# An antibody Fv against an archaeal four helix bundle protein

The starting design is an antibody Fv that lays its heavy CDR-H3 across the helices of a four helix bundle protein from a Candidatus Bathyarchaeota archaeon. Structures and outcomes alike are computed, with each effect coming from a comparison of predicted interfaces rather than a measurement.

Target: MKESEILIKAFKLEAQRKPYERIFIGFKTYTYKEFASLLDNHQKLDKETKKLIQSFLNQALKMFRENEEFRNRMKMLAGVK

Starting design: VH: QVQLVQSGAEVKKPGSSVKVSCKASGGTLSVDLYSWVRQAPGQGLEWMGWIFPDLDATNYAQKFQGRVIITADESSNTAYMELNSLKSEDTAVYYCAKHEPIPYDDSPFIFLYVIDIWGQGTMVTVSS VL: DIVLTQTPLSLPVSLGDQASISCRSSQSVVYGDGNLFLHWYLQKPGQSPKLLIYKVSNRASGVPDRFSGSGSGTDFTLKISRVEAEDLGVYFCSQDDLSLRLTFGAGTKLELK

The predicted pose of the binder on its target:
């Protein structure tokens, strides 16, 4: 499973557990449920929202690669060994 | 580790402009949040603004709004700060600084953007 | 536009003393899900600042446990249980949140008597 797929799966599963917790990306805030919906429908999104999603993924991927604790936690949340 | 290497010291006349560069090595500029912070001799730290290259977004402190331009060039992995209409009170060391995303323990997808890595500073002297 | 007020501006100490530095914000430094985004930096002479404490009370990597941060609402404190020579320098508090504006306190110079 690709790193980005692990991160997206971990986020979506966490969004099921905590749907009203908030995520902050630059100027914007979303509930986990709202952001999970954006991830599923990204082709229909405007240019600004696509940038926010890509920025979130880029930052999460950097953290996944550089931080062993974060990486292990994301793998656990996604059910990957 | 990411290192931030800034351009050399500059001496400028009042009314001119200065453009300070900040090259990131050991990492990719586009994925990080960068601030510019200055320090006048014997004074404290003064935040000037930040750039979030992935979002093509900037924010400037009100004091510098209209005089500062912060940009990034992803191809050269370099951020820039340009300060226009220089005055003697703009004499300072100018730092670029990288924010480090720190995951929040209870909400692993919330990142705190805390300044962690500082460039070496660039002395800009404004005198007639 | 949050103003951070540090006291004292100068703190003379002897090595081994306990030291306490105060930072007061003009507004509550709470953002997002209610977390406080107040940080502390140490700038040693001739050096760039370095992160010491983030989010009120969390020590940055490599920071000794003689440093502790505390506080809530608008009042925050940095304590050093036993001052060592390497602790001398200027301490800055800052607020660094997702509201897109950062501010620093004026600094507290920790220096030998």
């Amino acid at each position: 499973m690709k790193e980005s797929e692990i991160l997206i799966k971990a986020f979506k599963l966490e969004a099921q557990r905590k749907p009203y917790e908030r995520i902050f990306i630059g100027f914007k805030t979303y509930t986990y449920k709202e952001f999970a919906s954006l991830l599923d429908n990204h082709q229909k999104l405007d240019k600004e929202t696509k940038k926010l999603i890509q920025s979130f993924l880029n930052q999460a991927l950097k953290m996944f690669r550089e931080n062993e604790e974060f990486r292990n936690r994301m793998k656990m949340l996604a059910g990957v060994k | 580790q990411v290192q931030l290497v800034q351009s050399g010291a500059e001496v400028k006349k009042p009314g001119s402009s200065v453009k300070v560069s900040c090259k990131a090595s050991g990492g990719t500029l586009s994925v990080d949040l960068y601030s510019w912070v200055r320090q006048a001799p014997g004074q404290g730290l003064e935040w000037m603004g930040w750039i979030f290259p992935d979002l093509d977004a900037t924010n400037y402190a009100q004091k510098f709004q209209g005089r500062v331009i912060i940009t990034a060039d992803e191809s050269s992995n370099t951020a820039y700060m340009e300060l226009n209409s220089l005055k003697s009170e703009d004499t300072a060391v100018y730092y670029c600084a990288k924010h480090e995303p720190i995951p929040y323990d209870d909400s692993p997808f919330i990142f705190l953007y805390v300044i962690d890595i500082w460039g070496q500073g660039t002395m800009v002297t404004v005198s007639s | 536009d949050i103003v951070l007020t540090q006291t004292p501006l100068s703190l003379p100490v002897s090595l081994g003393d306990q030291a306490s530095i105060s930072c007061r914000s003009s507004q509550s430094v709470v953002y997002g899900d209610g977390n406080l985004f107040l940080h502390w930096y140490l700038q040693k002479p001739g050096q760039s600042p370095k992160l010491l404490i983030y989010k009120v009370s969390n020590r940055a990597s490599g920071v000794p446990d003689r440093f502790s941060g505390s506080g809530s609402g608008t009042d925050f404190t940095l304590k050093i249980s036993r001052v060592e020579a390497e602790d001398l320098g200027v301490y800055f508090c800052s607020q660094d949140d997702l509201s897109l504006r950062l501010t620093f306190g004026a600094g507290t110079k920790l220096e030998l008597k």

Numbering is sequential along each chain. Binder residues are marked heavy or light, and all others belong to the target.

Heavy Phe109 sits among Ala10, Phe11, Glu14, Phe56 and Met74. CDR-H2 meets the helix around Ser55, heavy Asp32 forms a salt bridge with Lys62, and the light chain rests on Phe24.

## CDR-H3 and the helices facing it

Heavy D105Y replaces an aspartate that has a backbone hydrogen bond to Arg73. Predicted binding after the swap: about unchanged. The tyrosine keeps that bond and adds packing on Arg73, apparently for little gain. The starting design remains the baseline.

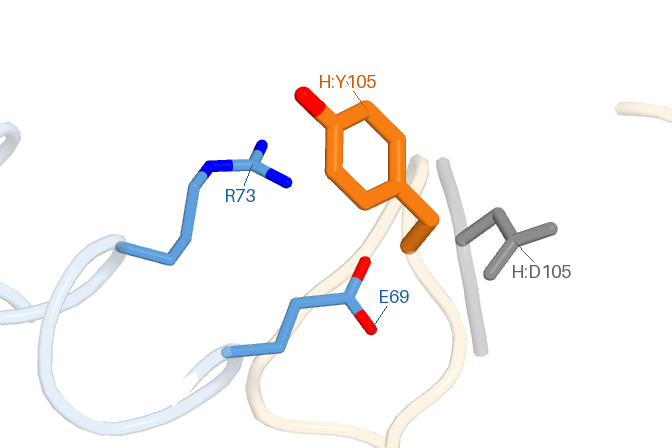
Heavy D105Y beside Glu69 and Arg73, with the old side chain gray, the new one orange and target residues blue. Each close-up shows one of several predicted models, with close polar atoms joined by dashes; only those that persist from model to model count as bonds in the text.

Heavy Pro103 lies against Met63 and Phe70. Introduce P103M and what you get is an improvement in predicted binding. The methionine touches Glu69, Phe70 and Arg73, so its length and flexibility may suit this helix. Heavy Ser107 and light Leu98 lose their packing, but the mutant becomes the baseline.

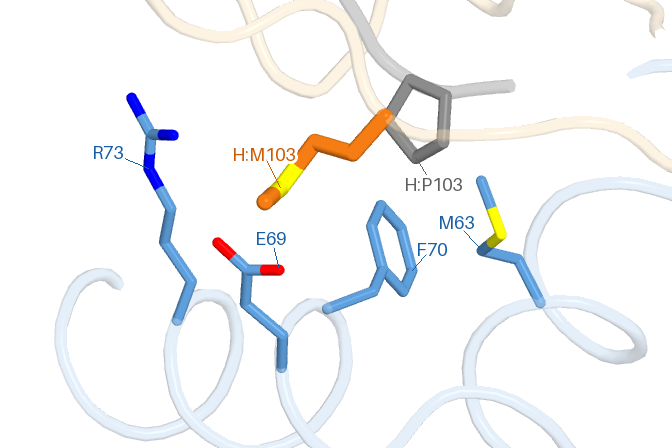
Heavy P103M with Met63, Glu69, Phe70 and Arg73.

Heavy F52K/P101A/Y113K replaces a phenylalanine against Gln59, a proline against Met63 and a tyrosine now just grazing Gln59. With these swaps, affinity is predicted to increase, and all three carry forward. Heavy Lys52 hydrogen-bonds to Ser55, heavy Ala101 keeps Met63, and heavy Lys113 brushes Gln59. Heavy Val31 gains Asn58 and Gln59, and heavy Trp50 gains Gly26. Lysines may suit this polar patch better than rings, though no swap is isolated.

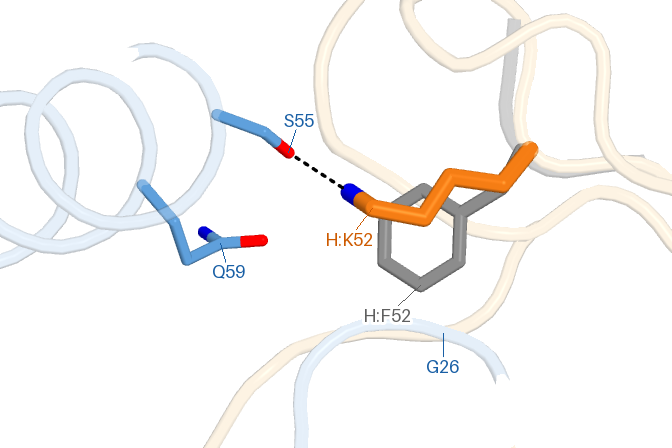
Heavy F52K with Gly26, Ser55 and Gln59.

## The edge at Glu21 and Phe24

The next mutant combines heavy S107G with light D33Y/L98I. In this baseline, the serine packs against and hydrogen-bonds to Glu21, the aspartate sits near that same negative charge, and the leucine touches Phe24. In this model, the swaps appear to leave the binder worse at binding. Light Tyr33 meets Glu21, but heavy Gly107 only skims Lys18 and Tyr32, and light Ile98 hardly reaches Phe24. The lost contacts may outweigh any relief from repulsion.

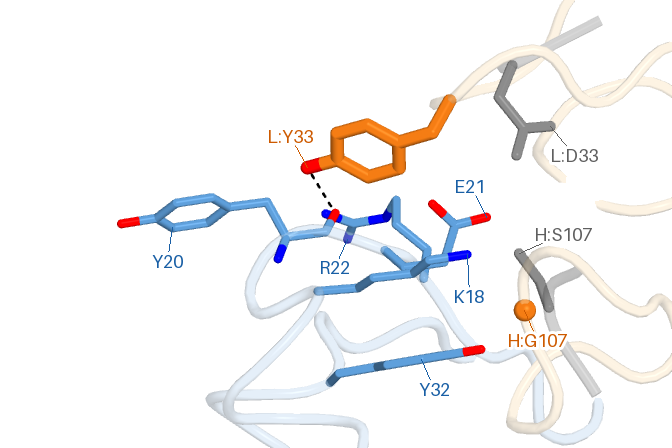
Light D33Y and heavy S107G near Lys18, Glu21 and Tyr32.

Light L98M alone changes the leucine on Phe24. The modelled complex binds about as tightly as the baseline, and the swap is not kept. Methionine also lies on Phe24, seemingly an equivalent hydrophobic contact.

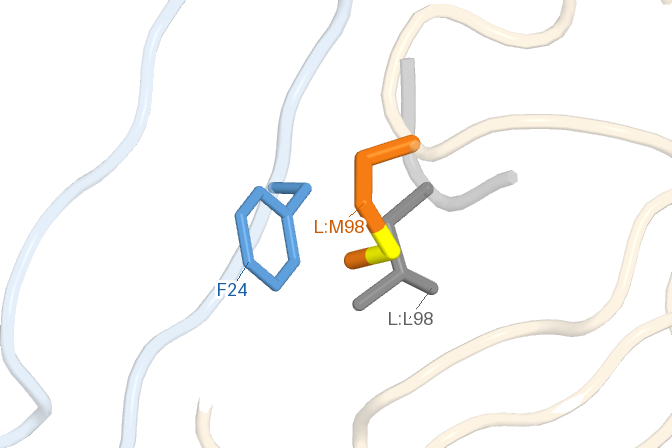
Light L98M beside Phe24.

## The CDR-H3 tip and its surroundings

Heavy D32T/D106H/P108V alters the salt-bridge partner of Lys62, an aspartate with a backbone hydrogen bond to Lys18, and a proline on Arg73 and Met74. Carrying these swaps, the binder is predicted to be far weaker than the baseline. No reliable placement emerges. Losing the charge pair or the proline's stiffness could contribute.

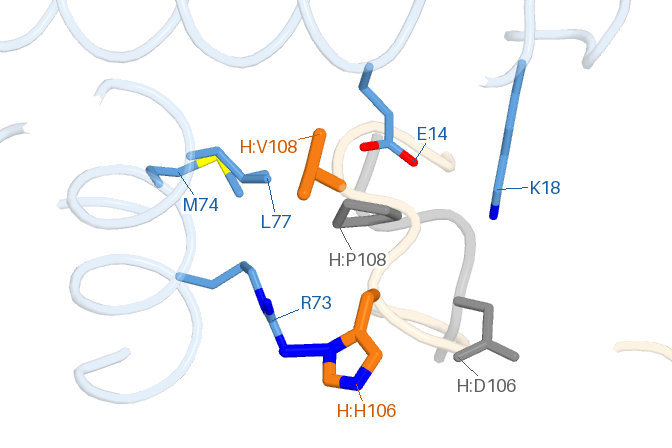
Heavy P108V and D106H near Lys18, Arg73 and Met74.

Heavy L55F/P108A/F111Y changes that proline, the leucine on Lys51, Leu52 and Ser55, and the phenylalanine among Phe56, Gln59, Ala60, Met63 and Phe70. Predicted binding after these swaps: greatly reduced. The binder shifts, gaining backbone hydrogen bonds to Lys51 and Tyr32 but losing the Lys62 salt bridge. Heavy Phe55 trades Leu52 for Gly26 and Phe27, heavy Ala108 keeps its partners, and heavy Tyr111 touches only Ile23 and Gln59. Its hydroxyl may fit poorly in the largely nonpolar site it leaves.

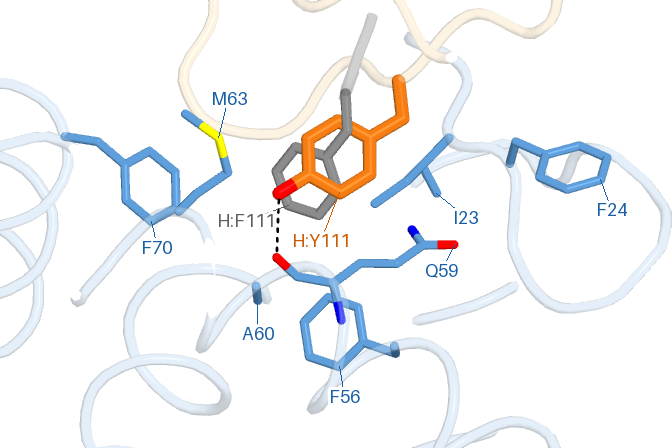
Heavy F111Y with Ile23, Phe56, Gln59, Met63 and Phe70.

Heavy Asp32 pairs with Lys62, heavy Pro108 rests on Arg73 and Met74, and heavy Phe109 fills its pocket, which now includes Tyr32. Introduce D32L/P108I/F109L and what you get is a steep decline in predicted binding. The complex is too uncertain to read, though the missing charge and ring are plausible causes.

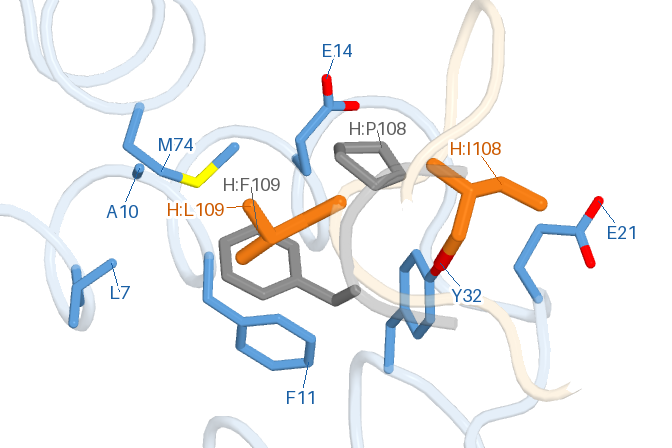
Heavy F109L and P108I near Phe11, Tyr32 and Met74.

Heavy S107T/F109I with light L98V changes the serine on Glu21, the pocket phenylalanine and the leucine on Phe24. With these swaps, affinity is expected to decrease sharply. Light Val98 keeps Phe24, but heavy Thr107 has no stable partner and the bond to Lys18 disappears. Heavy Ile109 loses Ala10, Phe56 and Met74, suggesting that a short, branched side chain cannot span the pocket.

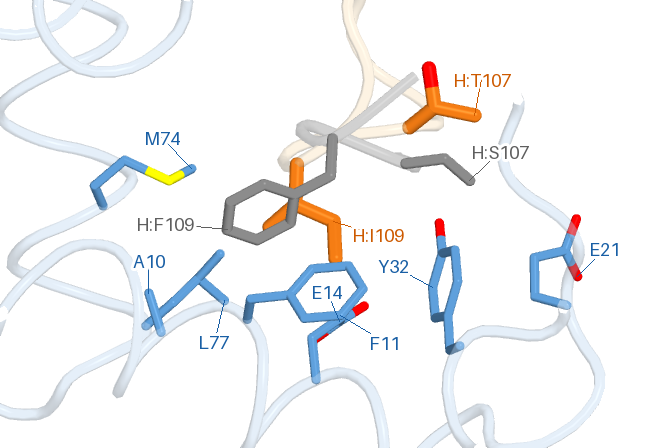
Heavy F109I and S107T near Phe11, Glu21, Tyr32 and Met74.

## CDR-H2 and the interface rim

Heavy D54N/I102L with light L98H replaces an aspartate hydrogen-bonded to Ser55, an isoleucine grazing Met63 and the leucine on Phe24. In this model, the swaps appear to leave the binder far worse at binding. Without a dependable structure, contacts cannot say why.

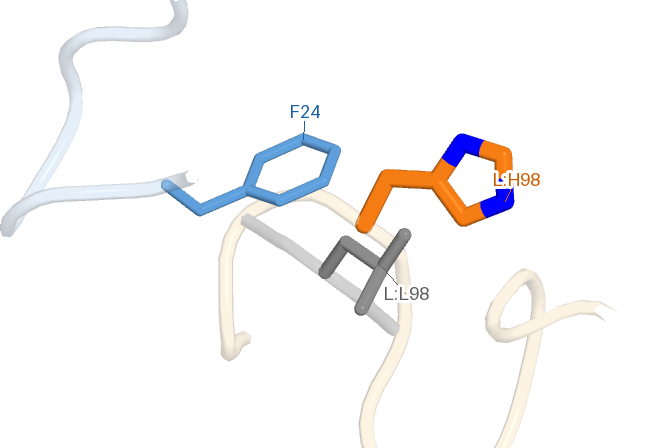
Light L98H beside Phe24, with the mutant laid onto the baseline's pose.

Heavy D54Q changes only that partner of Ser55. The modelled complex binds far less tightly than the baseline. Glutamine still bonds to Ser55 and packs against it and Asn58, but heavy Lys52 loses its own Ser55 bond, and nearby packing rearranges. The short, negative aspartate may help position that lysine.

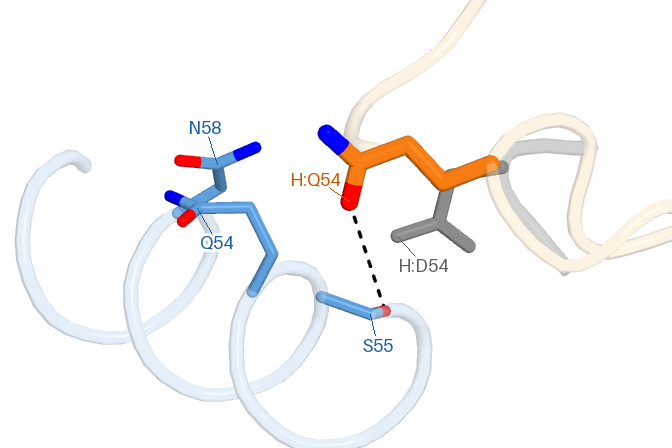
Heavy D54Q with the target's Gln54, Ser55 and Asn58.

Heavy I102V/D105Y with light N35I changes the isoleucine grazing Met63, the aspartate bonded to Arg73 and an asparagine with no lasting target contact. Carrying these swaps, the binder is predicted to be stronger, and it becomes the baseline. Heavy Tyr105 keeps the backbone bond and adds packing on Arg73, while heavy Val102 and light Ile35 make no consistent contact. Heavy D105Y alone was neutral in the starting design, so the contacts do not explain the gain.

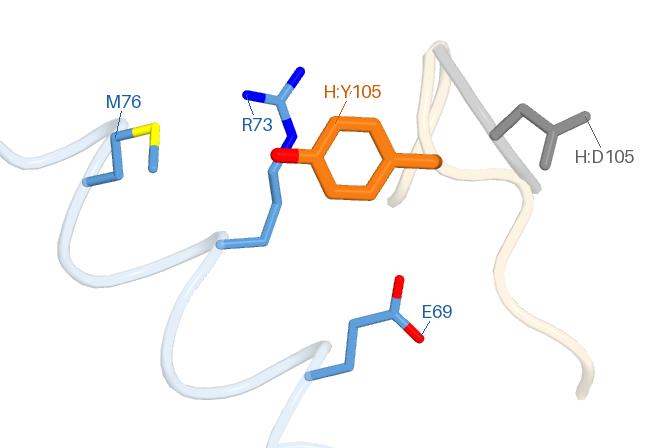
Heavy D105Y with Glu69, Arg73 and Met76.

Heavy L55T shortens the leucine lying across Lys51, Leu52 and Ser55. Predicted binding after the swap: greatly reduced. Threonine reaches only Lys51, and the lost hydrophobic cover probably outweighs a new hydrogen bond from heavy Asp32 to Gln59.

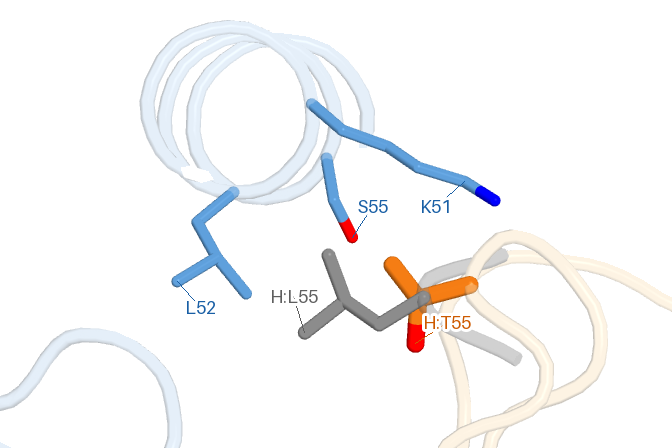
Heavy L55T with Lys51, Leu52 and Ser55.

## The pocket around Phe11 and Phe56

Heavy Tyr105 holds Arg73, heavy Phe109 contacts Ala10, Phe11, Tyr32, Phe56 and Met74, and heavy Phe111 occupies the neighbouring patch. Introduce Y105K/F109W/F111L and what you get is a large decline in predicted binding. Heavy Trp109 stays in the pocket and reaches Leu7 and Ala60, but heavy Leu111 retains only Met63 and heavy Lys105 lets go of Arg73. The larger ring may crowd its neighbour, or the other swaps may be responsible.

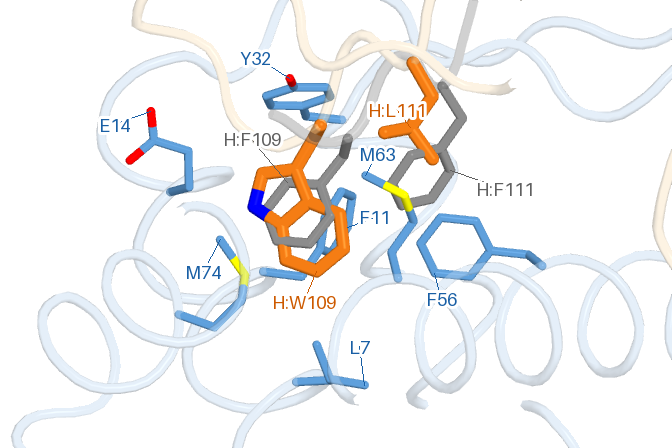
Heavy F109W and F111L near Leu7, Phe11, Phe56 and Met63.

Heavy N59P/F109G with light Y31M replaces an asparagine on Phe27, the pocket ring and a tyrosine on Phe24. With these swaps, computed affinity falls steeply. The binder has no trustworthy placement. Glycine would leave the pocket empty, one likely contributor.

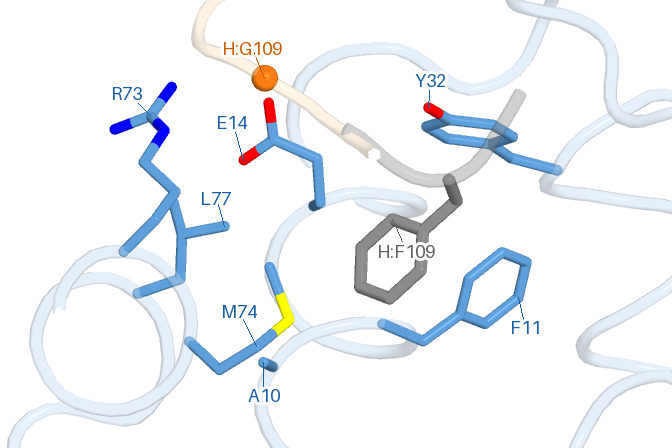
Heavy F109G near Phe11, Tyr32 and Met74, with the mutant laid onto the baseline's pose.

Heavy F109M changes the pocket residue alone. In this model, it appears to leave the binder much worse at binding. Methionine keeps Phe11 and Tyr32 but trades Ala10, Phe56 and Met74 for Glu14, Ile23 and Phe35. Hydrophobicity alone seems insufficient, and this aromatic pocket probably prefers a flat, rigid ring.

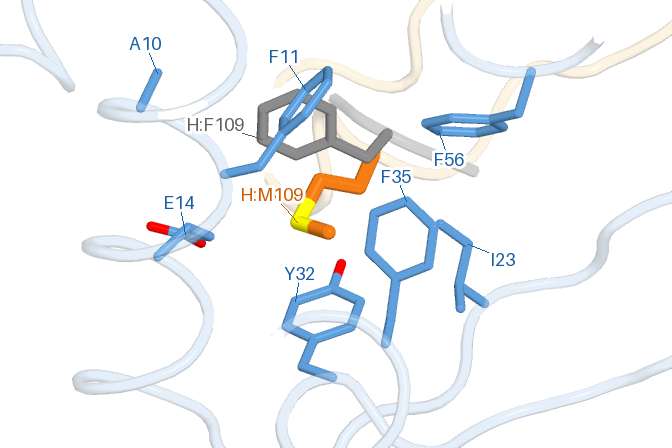
Heavy F109M with Phe11, Ile23, Tyr32, Phe35 and Phe56.

Heavy Y105W/F109L with light L100Q changes the tyrosine on Arg73, the pocket ring and a leucine brushing Gly26. The modelled complex binds far less tightly than the baseline. Light Gln100 gains Phe24, Phe27 and a hydrogen bond to the Gly26 backbone, while heavy Trp105 touches Arg73 without bonding. Heavy Leu109 only skims the pocket, and heavy Pro108 and heavy Phe111 lose packing, as though an underfilled pocket loosens the loop.

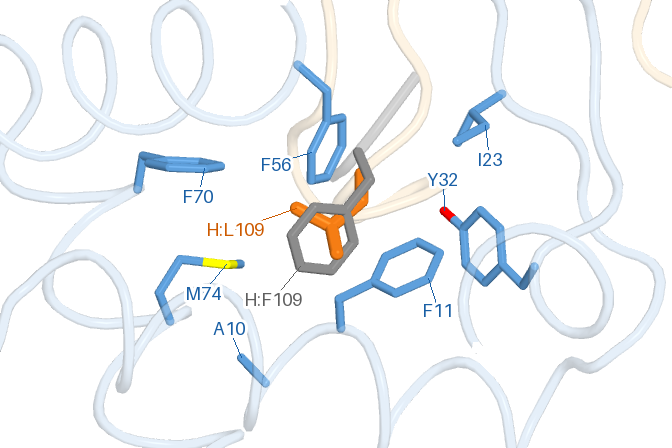
Heavy F109L with Phe11, Ile23, Tyr32 and Phe70.

Heavy L55N/F109M/I110W replaces the leucine across Lys51, Leu52 and Ser55, the pocket ring and an isoleucine on Phe24. Carrying these swaps, the binder is expected to be far weaker than the baseline. No convincing complex forms in the model. The decline fits the earlier results for heavy F109M and heavy L55T.

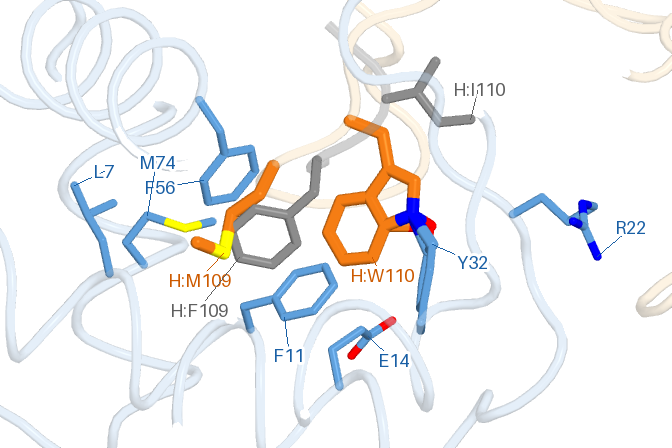
Heavy F109M and I110W near Phe11, Arg22, Tyr32 and Phe56.

## The whole interface

The best design carries heavy F52K/P101A/I102V/P103M/D105Y/Y113K and light N35I. It is predicted to bind far better than the start, with a confidently modelled interface.

Final design: VH: QVQLVQSGAEVKKPGSSVKVSCKASGGTLSVDLYSWVRQAPGQGLEWMGWIKPDLDATNYAQKFQGRVIITADESSNTAYMELNSLKSEDTAVYYCAKHEAVMYYDSPFIFLKVIDIWGQGTMVTVSS VL: DIVLTQTPLSLPVSLGDQASISCRSSQSVVYGDGILFLHWYLQKPGQSPKLLIYKVSNRASGVPDRFSGSGSGTDFTLKISRVEAEDLGVYFCSQDDLSLRLTFGAGTKLELK

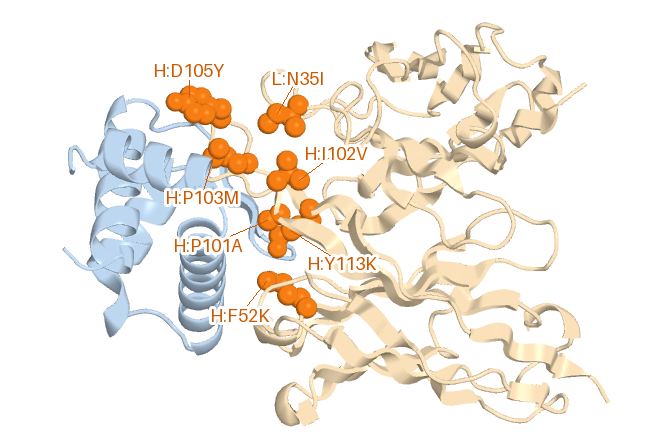
The final complex, with the target pale blue, the binder pale orange and side chains that differ from the start as orange spheres.

The predictions favor a hydrophobic centre with polar contacts around it. Single swaps give the clearest support to phenylalanine at heavy 109 in the aromatic pocket, leucine at heavy 55 against Leu52, aspartate at heavy 54 beside Ser55, and methionine at heavy 103 against Glu69 and Phe70.

Combined swaps suggest, less firmly, keeping heavy Phe111 and heavy Pro108 on the helices, heavy Asp32 opposite Lys62, heavy Ser107 at Glu21, and lysines at heavy 52 and 113 for hydrogen bonds to Ser55 and Gln59. The rim allows some choice: aspartate or tyrosine at heavy 105, and leucine or methionine at light 98.

The predictions argue against removing the pocket ring, putting a small polar residue at heavy 55, or swapping heavy Asp54 for an amide. In these models, extra contacts at the edge do not make up for lost packing at the centre.